Student: A phenylalanine in a target loop lies between a valine and another phenylalanine from the binder. What are these proteins?

The target, a PPM-type phosphatase domain-containing protein from Eisenbacteria bacterium: MQRDLLPVTPRVPGYTIHAFLESCYEVGGDLYDFRVGGDGVVLLMVGDVTGKGMGAALLMSSFLASARVLYESYTDPAEFAARLGAIINRSTDSKRFVTGFVGRLDPTTHALTYVNAGHPPPLLIRDGKLRELQSTGIPFGVLPQFPYEARTVTMEAGEVLALFSDGIPEAQRGEELFGDERVREAMIEAAASSDLPRMREKIVERVRGFEGESPRSDDITLVLVRRD

The starting binder, a nanobody: QVQLVESGGGLVQAGGSLRLSCAASERTFGSRAEGWFRQAPGKEREFVAAIVWSRGFRDYADSVKGRFTISRDNNKNTISLQMNSLKPEDTAVYYCAALSNGGWGSLRRWFLHWGQGTQVTVSS

This is the structural model for those sequences.
């Protein structure tokens, strides 16, 4: 039901994209979205609403709808993020906000300009090395106005951008979390795969293998973007 | 768990000043933003002022710009709101708030903590 709101991955010349979302509840707070403009520039977004249940799902739907309206007017990530954050602030109770990553990818220059609003840092992976796209601001909806900063990186040929939700590093085996080091190791090892669906499979297998018989505690979202 | 305690509220005549303070029960290590909100009777809680540590960013509601100043004392783990040229419209319960994060490698949860509030009453 909720996954019916999520887009089919777009065709972007020079890039391969694979998206995966698995909810641990019937409704969840994880999302991703894509928009390809008439100029071929791609907006990509992942987000995670705080909390569980119907309240989180309603905020997630509002966030996605608001983002899709804003795409029509605001393709600069900093401006987009500032407006989205203000909209979410007006919509939330005092205990909810949205962590998110908003990226603008120009497939002709390979420039990725982004805002990371408190989301787990996405990884750029190439030849066994990682670059982390650190937070550039607070989560959406915390303040009524916040001037987000954008950063720009250039994606290298063969490089994979991995966007993921907390469900991966926070996967549990008893009291032990999968943790950031295992995420980095899993991403590097899986990035050697022949294709992105296989990379995703390996990452998910590592996480589920770690959990063993433990119940999953959160949604799993993984969006992989490779510069071919 | 972080607990926030406001102090410095009270009754003051219009044109006067008050200084509010907010102390955290433990270090707000990992805190990304702190601020003040207020709620007048019959109205929704509204933003007053905020400071974002990592950016040196400060912002104020239009209604208080030039009159109120937010500051932070890292050594005392407190934030303050200096309120000058007070008006009857500033009468409200003032709440301290702090945004914290548990850090990488454990739980990466963001928490928005609220104080219990302190009454400010401005008489004409």
């Amino acid at each position: 039901m909720q996954r019916d709101l999520l887009p089919v991955t777009p065709r972007v010349p020079g890039y391969t994209i694979h998206a995966f979302l698995e909810s641990c509840y019937e409704v969840g707070g994880d999302l991703y979205d894509f928009r390809v403009g008439g100029d071929g520039v791609v907006l990509l977004m992942v987000g995670d609403v705080t909390g569980k249940g119907m309240g989180a799902a309603l905020l997630m739907s509002s966030f996605l709808a608001s983002a899709r309206v804003l795409y029509e007017s605001y393709t600069d990530p900093a401006e987009f993020a500032a407006r989205l954050g203000a909209i979410i602030n007006r919509s939330t109770d005092s205990k909810r906000f949205v962590t998110g990553f908003v990226g603008r990818l120009d497939p002709t220059t390979h420039a990725l300009t982004y805002v990371n609003a408190g989301h787990p840092p996405p990884l750029l992976i190439r030849d066994g090395k990682l670059r982390e796209l650190q937070s550039t601001g607070i989560p959406f909806g915390v303040l009524p106005q916040f001037p987000y900063e954008a950063r720009t990186v250039t994606m290298e040929a063969g490089e994979v951008l991995a966007l993921f939700s907390d469900g991966i590093p926070e996967a549990q085996r008893g009291e032990e979390l999968f943790g950031d080091e295992r995420v980095r190791e899993a991403m590097i090892e899986a990035a050697a795969s022949s294709d992105l669906p296989r990379m995703r499979e390996k990452i998910v297998e590592r996480v589920r293998g770690f959990e063993g018989e433990s119940p999953r505690s959160d949604d799993i979202t993984l969006v992989l973007v490779r510069r071919d | 768990q972080v607990q926030l305690v406001e102090s410095g509220g009270g009754l003051v005549q219009a044109g006067g000043s008050l200084r509010l303070s907010c102390a955290a029960s433990e270090r707000t290590f990992g805190s990304r933003a702190e601020g003040w909100f207020r709620q007048a009777p019959g109205k929704e809680r509204e933003f007053v002022a905020a400071i974002v540590w990592s950016r040196g960013f400060r912002d104020y509601a239009d209604s208080v710009k030039g009159r109120f100043t937010i500051s932070r004392d890292n050594n005392k783990n407190t934030i303050s709101l200096q309120m000058n040229s007070l008006k009857p419209e500033d009468t409200a319960v003032y709440y301290c708030a702090a945004l914290s994060n548990g850090g990488w490698g454990s739980l990466r949860r963001w928490f928005l903590h609220w104080g219990q509030g302190t009454q400010v009453t401005v008489s004409s």

Tutor: That residue is the target's F146, numbering each chain sequentially. The binder's CDR2 loop covers it, while CDR3 reaches from target F97 to D180. All structures and binding changes here are computational predictions, not observations.

Student: Statement: replacing the binder's F with W at position 57 and R with K at 108 would impair recognition. True?

Tutor: True, as predicted. In CDR2, F57 rests on target F146 and P147, whereas the bulkier tryptophan only grazes E149. In CDR3, lysine loses arginine's salt bridge to target D180. Either loss could matter.

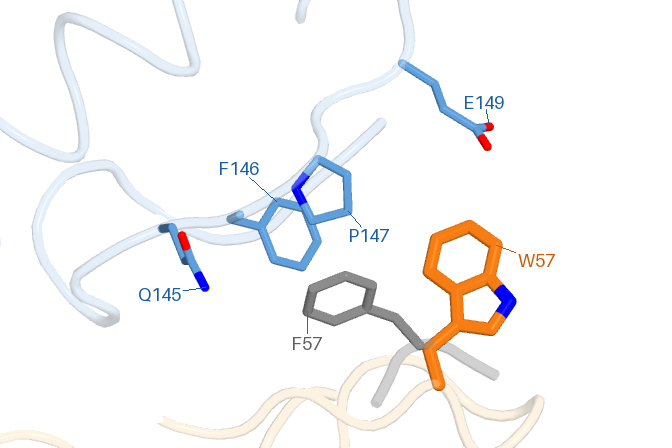
F to W at position 57 near target F146, P147 and E149, with old side chains gray, new ones orange and target residues blue. The close-ups each come from a single predicted structure, whose polar contacts are dashed; some don't hold up in repeat predictions, and the text doesn't count them.

Student: Do L to S at position 99, S to F at 106 and W to N at 110, all in CDR3, strengthen binding?

Tutor: No, predicted binding weakens greatly, with no reliable placement. Binder L99 lies against target F97, I138 and V142, and W110 against F97, G118 and P139. Small polar replacements probably cover this greasy patch poorly, though the added bulk at 106 may contribute.

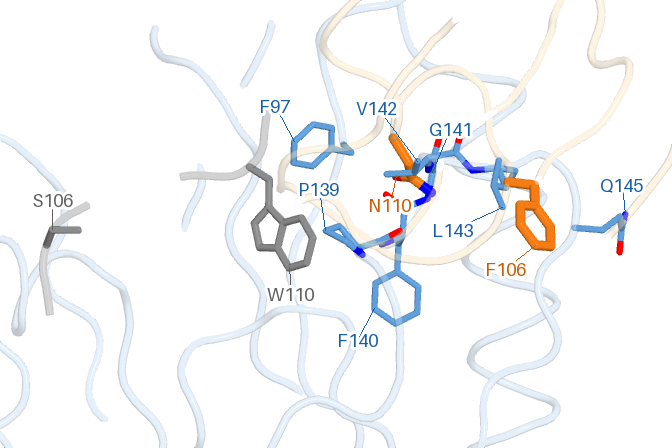
W to N at position 110 and S to F at 106, overlaid on the earlier pose near target F97 and P139.

Student: Tell me whether L to G at position 107 with L to S at 112 gains or loses affinity.

Tutor: It loses much predicted affinity, and its position becomes uncertain. These CDR3 leucines meet target L177 and, faintly, S94. Removing them may cost both packing and loop shape.

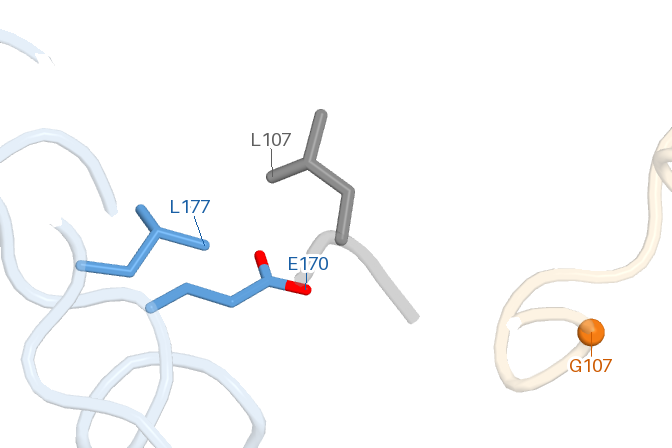
L to G at position 107, overlaid on the earlier pose beside target E170 and L177.

Student: Is G to S at position 30 with W to I at 104 harmful or helpful?

Tutor: Very helpful, the prediction says, so this becomes the running best. Contacts don't explain it: position 30, in CDR1, has no steady partner, and isoleucine in CDR3 gives up tryptophan's contacts with target P120, P121 and D180.

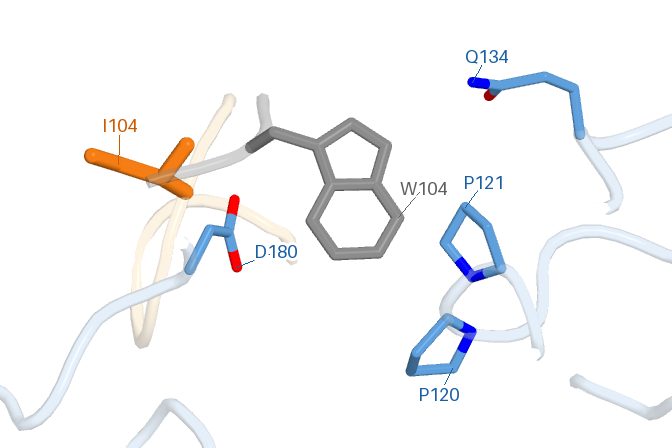
W to I at position 104 near target P120, P121 and D180.

Student: Could V to P at position 52 and I to W at 104 give a tighter hold?

Tutor: No, a much looser hold is expected, without a dependable pose. Binder V52 sits against target F146, and proline may distort CDR2 there. However, the returning tryptophan also undoes part of the previous design.

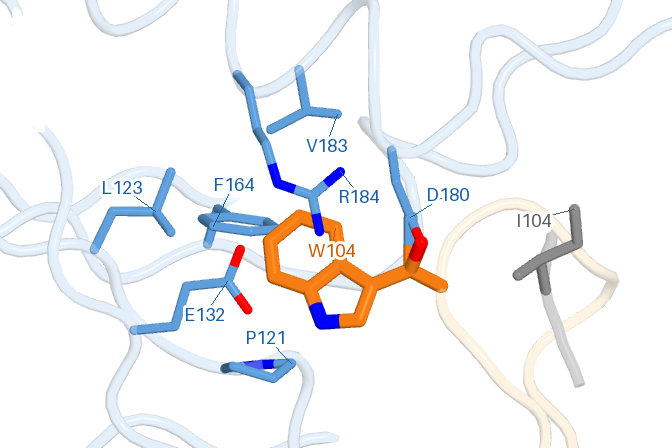
I to W at position 104 near target P121, D180 and R184.

Student: Statement: L to F at position 107 with R to K at 109 would impair recognition. True?

Tutor: Not true; predicted recognition stays about steady, and the running best stands. Binder L107 has no steady partner by now, while phenylalanine reaches target E170. Lysine, also in CDR3, keeps the E170 salt bridge and adds D166, without evident net benefit.

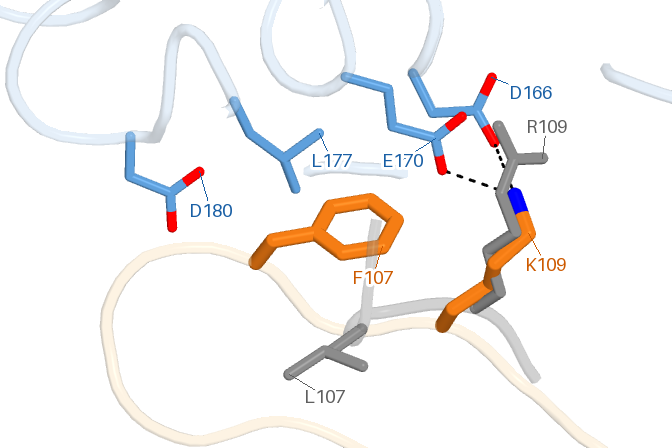
L to F at position 107 and R to K at 109 near target D166, E170 and L177.

Student: Do R to G at position 55 and L to N at 99 bring stronger binding?

Tutor: No, modelled binding falls sharply, and no trustworthy arrangement emerges. Glycine removes the CDR2 arginine that leans on target F146, hydrogen-bonds to P147's backbone and pairs with E149. Asparagine puts a polar group where leucine meets target I138 and V142.

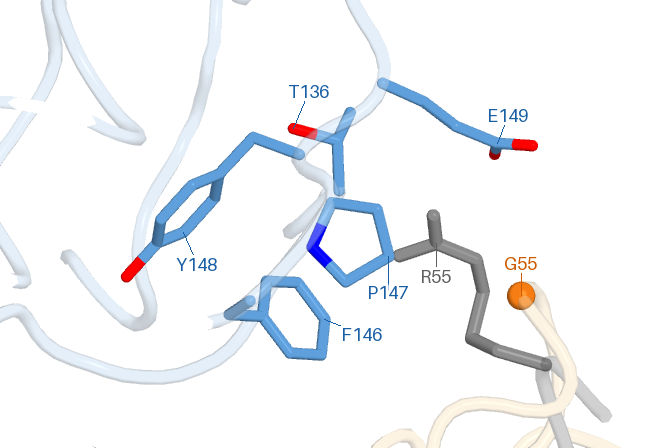
R to G at position 55 near target F146, P147 and E149.

Student: Does R to Y at position 32 with L to N at 99 gain or lose affinity?

Tutor: It loses heavily in the prediction, again without a settled pose. R32, in the binder's CDR1, has no steady contact to lose. Suspicion therefore falls on the recurring asparagine, though it never appears alone.

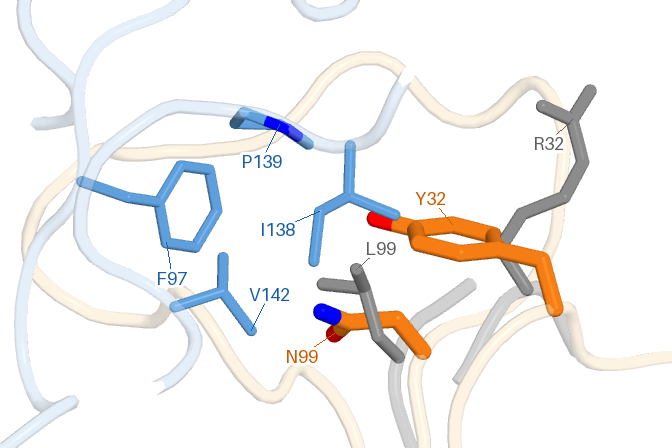
L to N at position 99 and R to Y at 32, overlaid on the earlier pose near target I138 and V142.

Student: Are V to L at position 52, R to E at 55 and F to Y at 111 harmful or helpful?

Tutor: Harmful, by prediction. Leucine keeps target F146 and adds I138, and CDR3's position 111 skims F97 either way. Glutamate loses arginine's contacts and brings negative charge toward target E149, the likeliest cost.

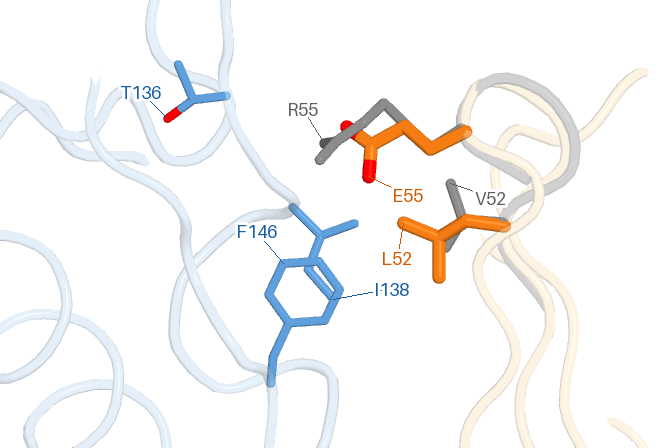
R to E at position 55 and V to L at 52 near target T136, I138 and F146.

Student: Could D to N at position 59 and G to S at 105 tighten the hold?

Tutor: No, the computed hold is far looser. Position 59, in CDR2, brushes target Q145 either way, and serine loses glycine's faint touch on L177. Such small shifts explain little; perhaps CDR3 needs glycine's flexibility.

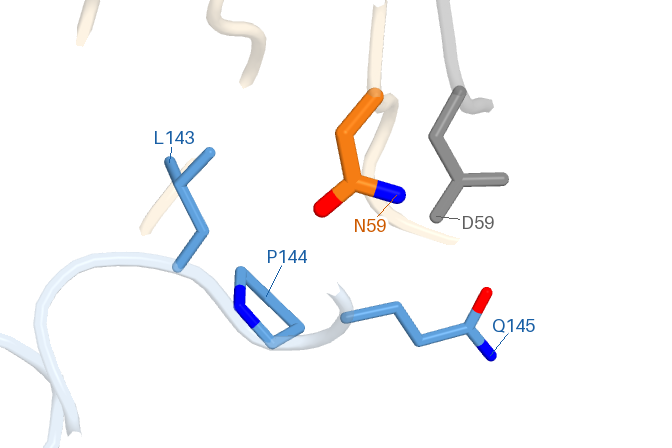
D to N at position 59 near target P144 and Q145.

Student: Statement: R to A at position 32, V to T at 52 and R to G at 109 would impair recognition. True?

Tutor: True, and severely, in the prediction. Alanine just reaches target I138, and threonine keeps F146, although it is more polar than valine. Glycine forfeits the salt bridge to target E170, the clearest loss.

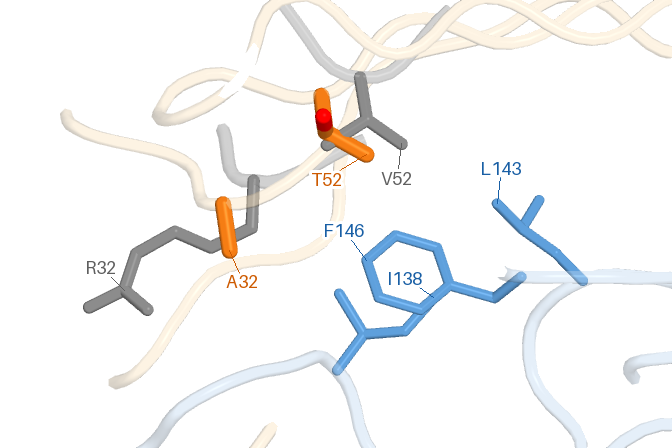
V to T at position 52 and R to A at 32 near target I138 and F146.

Student: Do L to I at position 99, G to P at 105 and R to S at 108 strengthen binding?

Tutor: No, predicted binding is much weaker. Isoleucine stays on the hydrophobic patch, trading target I138 for F97 and P139. Serine meets target H119 and P120 but loses the D180 salt bridge, while proline leaves L177 and may stiffen the loop.

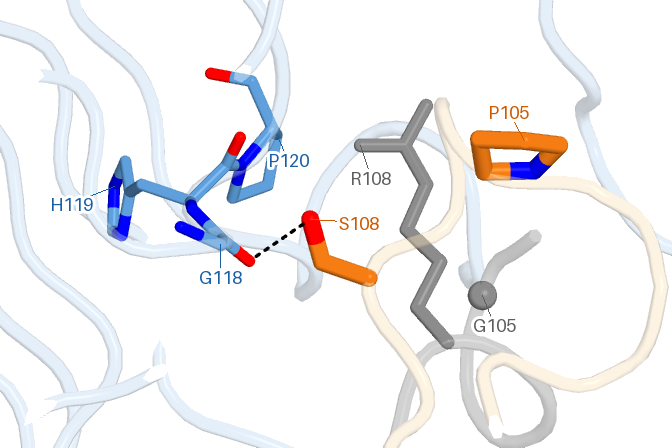
R to S at position 108 and G to P at 105 near target H119 and P120.

Student: Tell me how affinity fares with G to S at position 105 and W to V at 110.

Tutor: Predicted affinity drops steeply, and the binder's placement is unclear. Tryptophan spans target F97 and P139 and hydrogen-bonds to G118's backbone. Valine is hydrophobic but probably too small for that role. Serine at 105 also appears in an earlier setback, so blame remains uncertain.

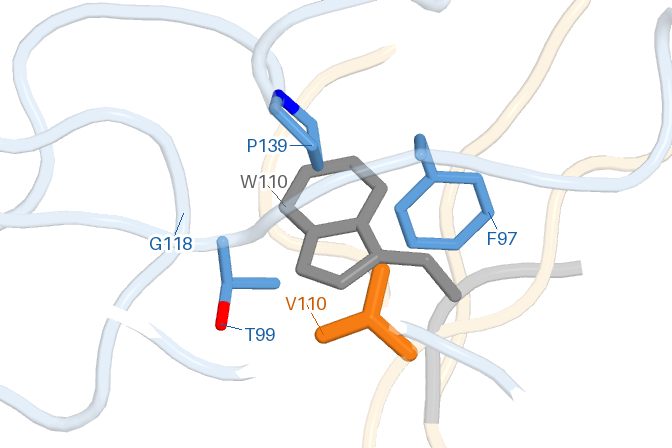
W to V at position 110 near target F97, G118 and P139.

Student: Is I to Y at position 104 with G to Y at 105 harmful or helpful?

Tutor: Harmful, the prediction suggests. Like isoleucine, tyrosine at 104 finds no steady partner. Position 105 swaps a light touch on target L177 for one on D180, so loop strain seems likelier than lost packing.

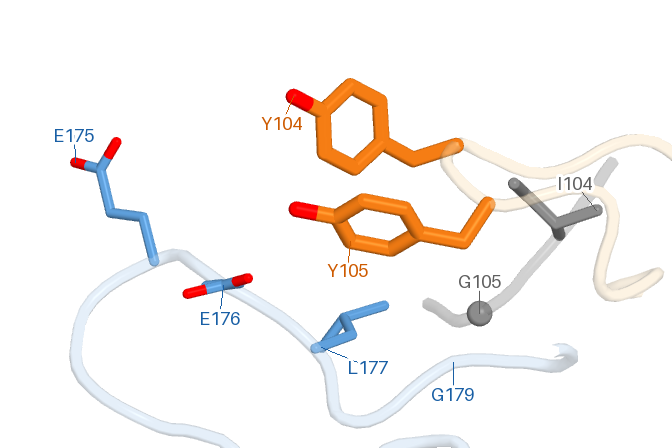
G to Y at position 105 and I to Y at 104 near target L177 and G179.

Student: Could R to I at position 58, I to R at 104 and R to K at 109 tighten the hold?

Tutor: Yes, a tighter hold is predicted, making this the running best. Neither 58, in CDR2, nor 104 has steady contacts before or after. Lysine bridges target D166 as well as E170, and framework F47 gains L143. Yet that lysine appears earlier in a neutral design, so it cannot take sole credit.

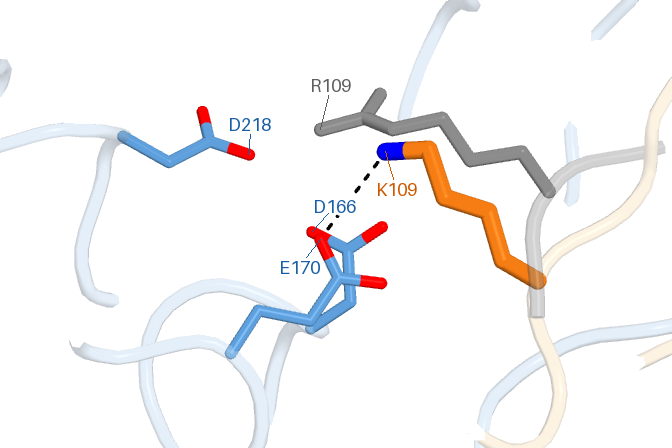
R to K at position 109 near target D166, E170 and D218.

Student: Statement: F to Y at position 57 with L to R at 112 would impair recognition. True?

Tutor: True; predicted recognition suffers badly, leaving no convincing pose. Tyrosine adds a hydroxyl to the ring covering target F146 and P147. Arginine introduces charge where leucine skims target S94 and F97. Either may fit poorly.

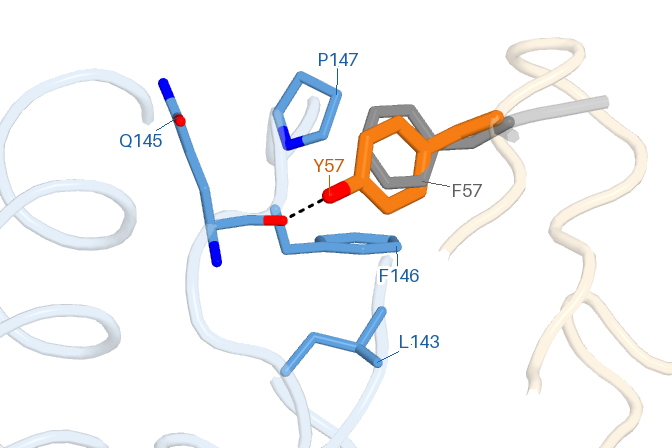
F to Y at position 57 near target F146 and P147.

Student: Do R to V at position 32 and R to Y at 104 bring stronger binding?

Tutor: Yes, stronger predicted binding results, and both replacements are kept. Neither arginine has a steady partner. Valine grazes target I138, while tyrosine settles against E170 and L177. Binder L107 gains target E170, L177 and G179, although F47 loses L143. Tyrosine's earlier setback comes with a replaced G105, so context may matter.

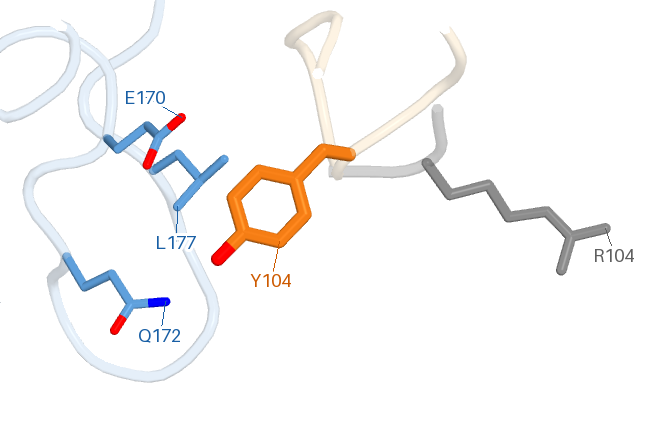
R to Y at position 104 near target E170, Q172 and L177.

Student: Which design is best overall?

Tutor: This one, carrying S30, V32, I58, Y104 and K109. Its modelled interface is confident, and it is predicted to bind far better than the start.

Its sequence: QVQLVESGGGLVQAGGSLRLSCAASERTFSSVAEGWFRQAPGKEREFVAAIVWSRGFIDYADSVKGRFTISRDNNKNTISLQMNSLKPEDTAVYYCAALSNGGYGSLRKWFLHWGQGTQVTVSS

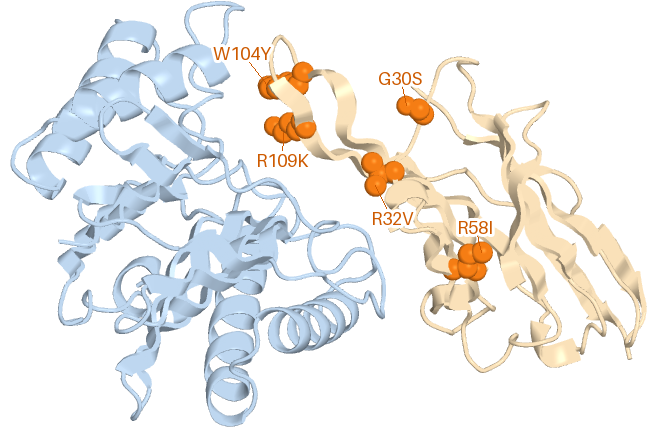
The final complex, with the target pale blue, the binder pale orange and side chains differing from the start as orange spheres.

Student: What does this target want from a binder?

Tutor: The predictions favor hydrophobic cover for its loops: V52 and F57 around target F146, L99 against I138 and V142, and W110 across F97 and P139, hydrogen-bonding to G118. They favor positive side chains near its acidic residues, with R55 by E149 and K109 at E170. Binder Y104 and L107 add packing around target L177.

They disfavor designs with polar residues at 99, small ones at 110, or no positive charge at 55, 108 or 109, and those replacing G105, F57 or L112. Because replacements always come in groups, each preference remains an inference.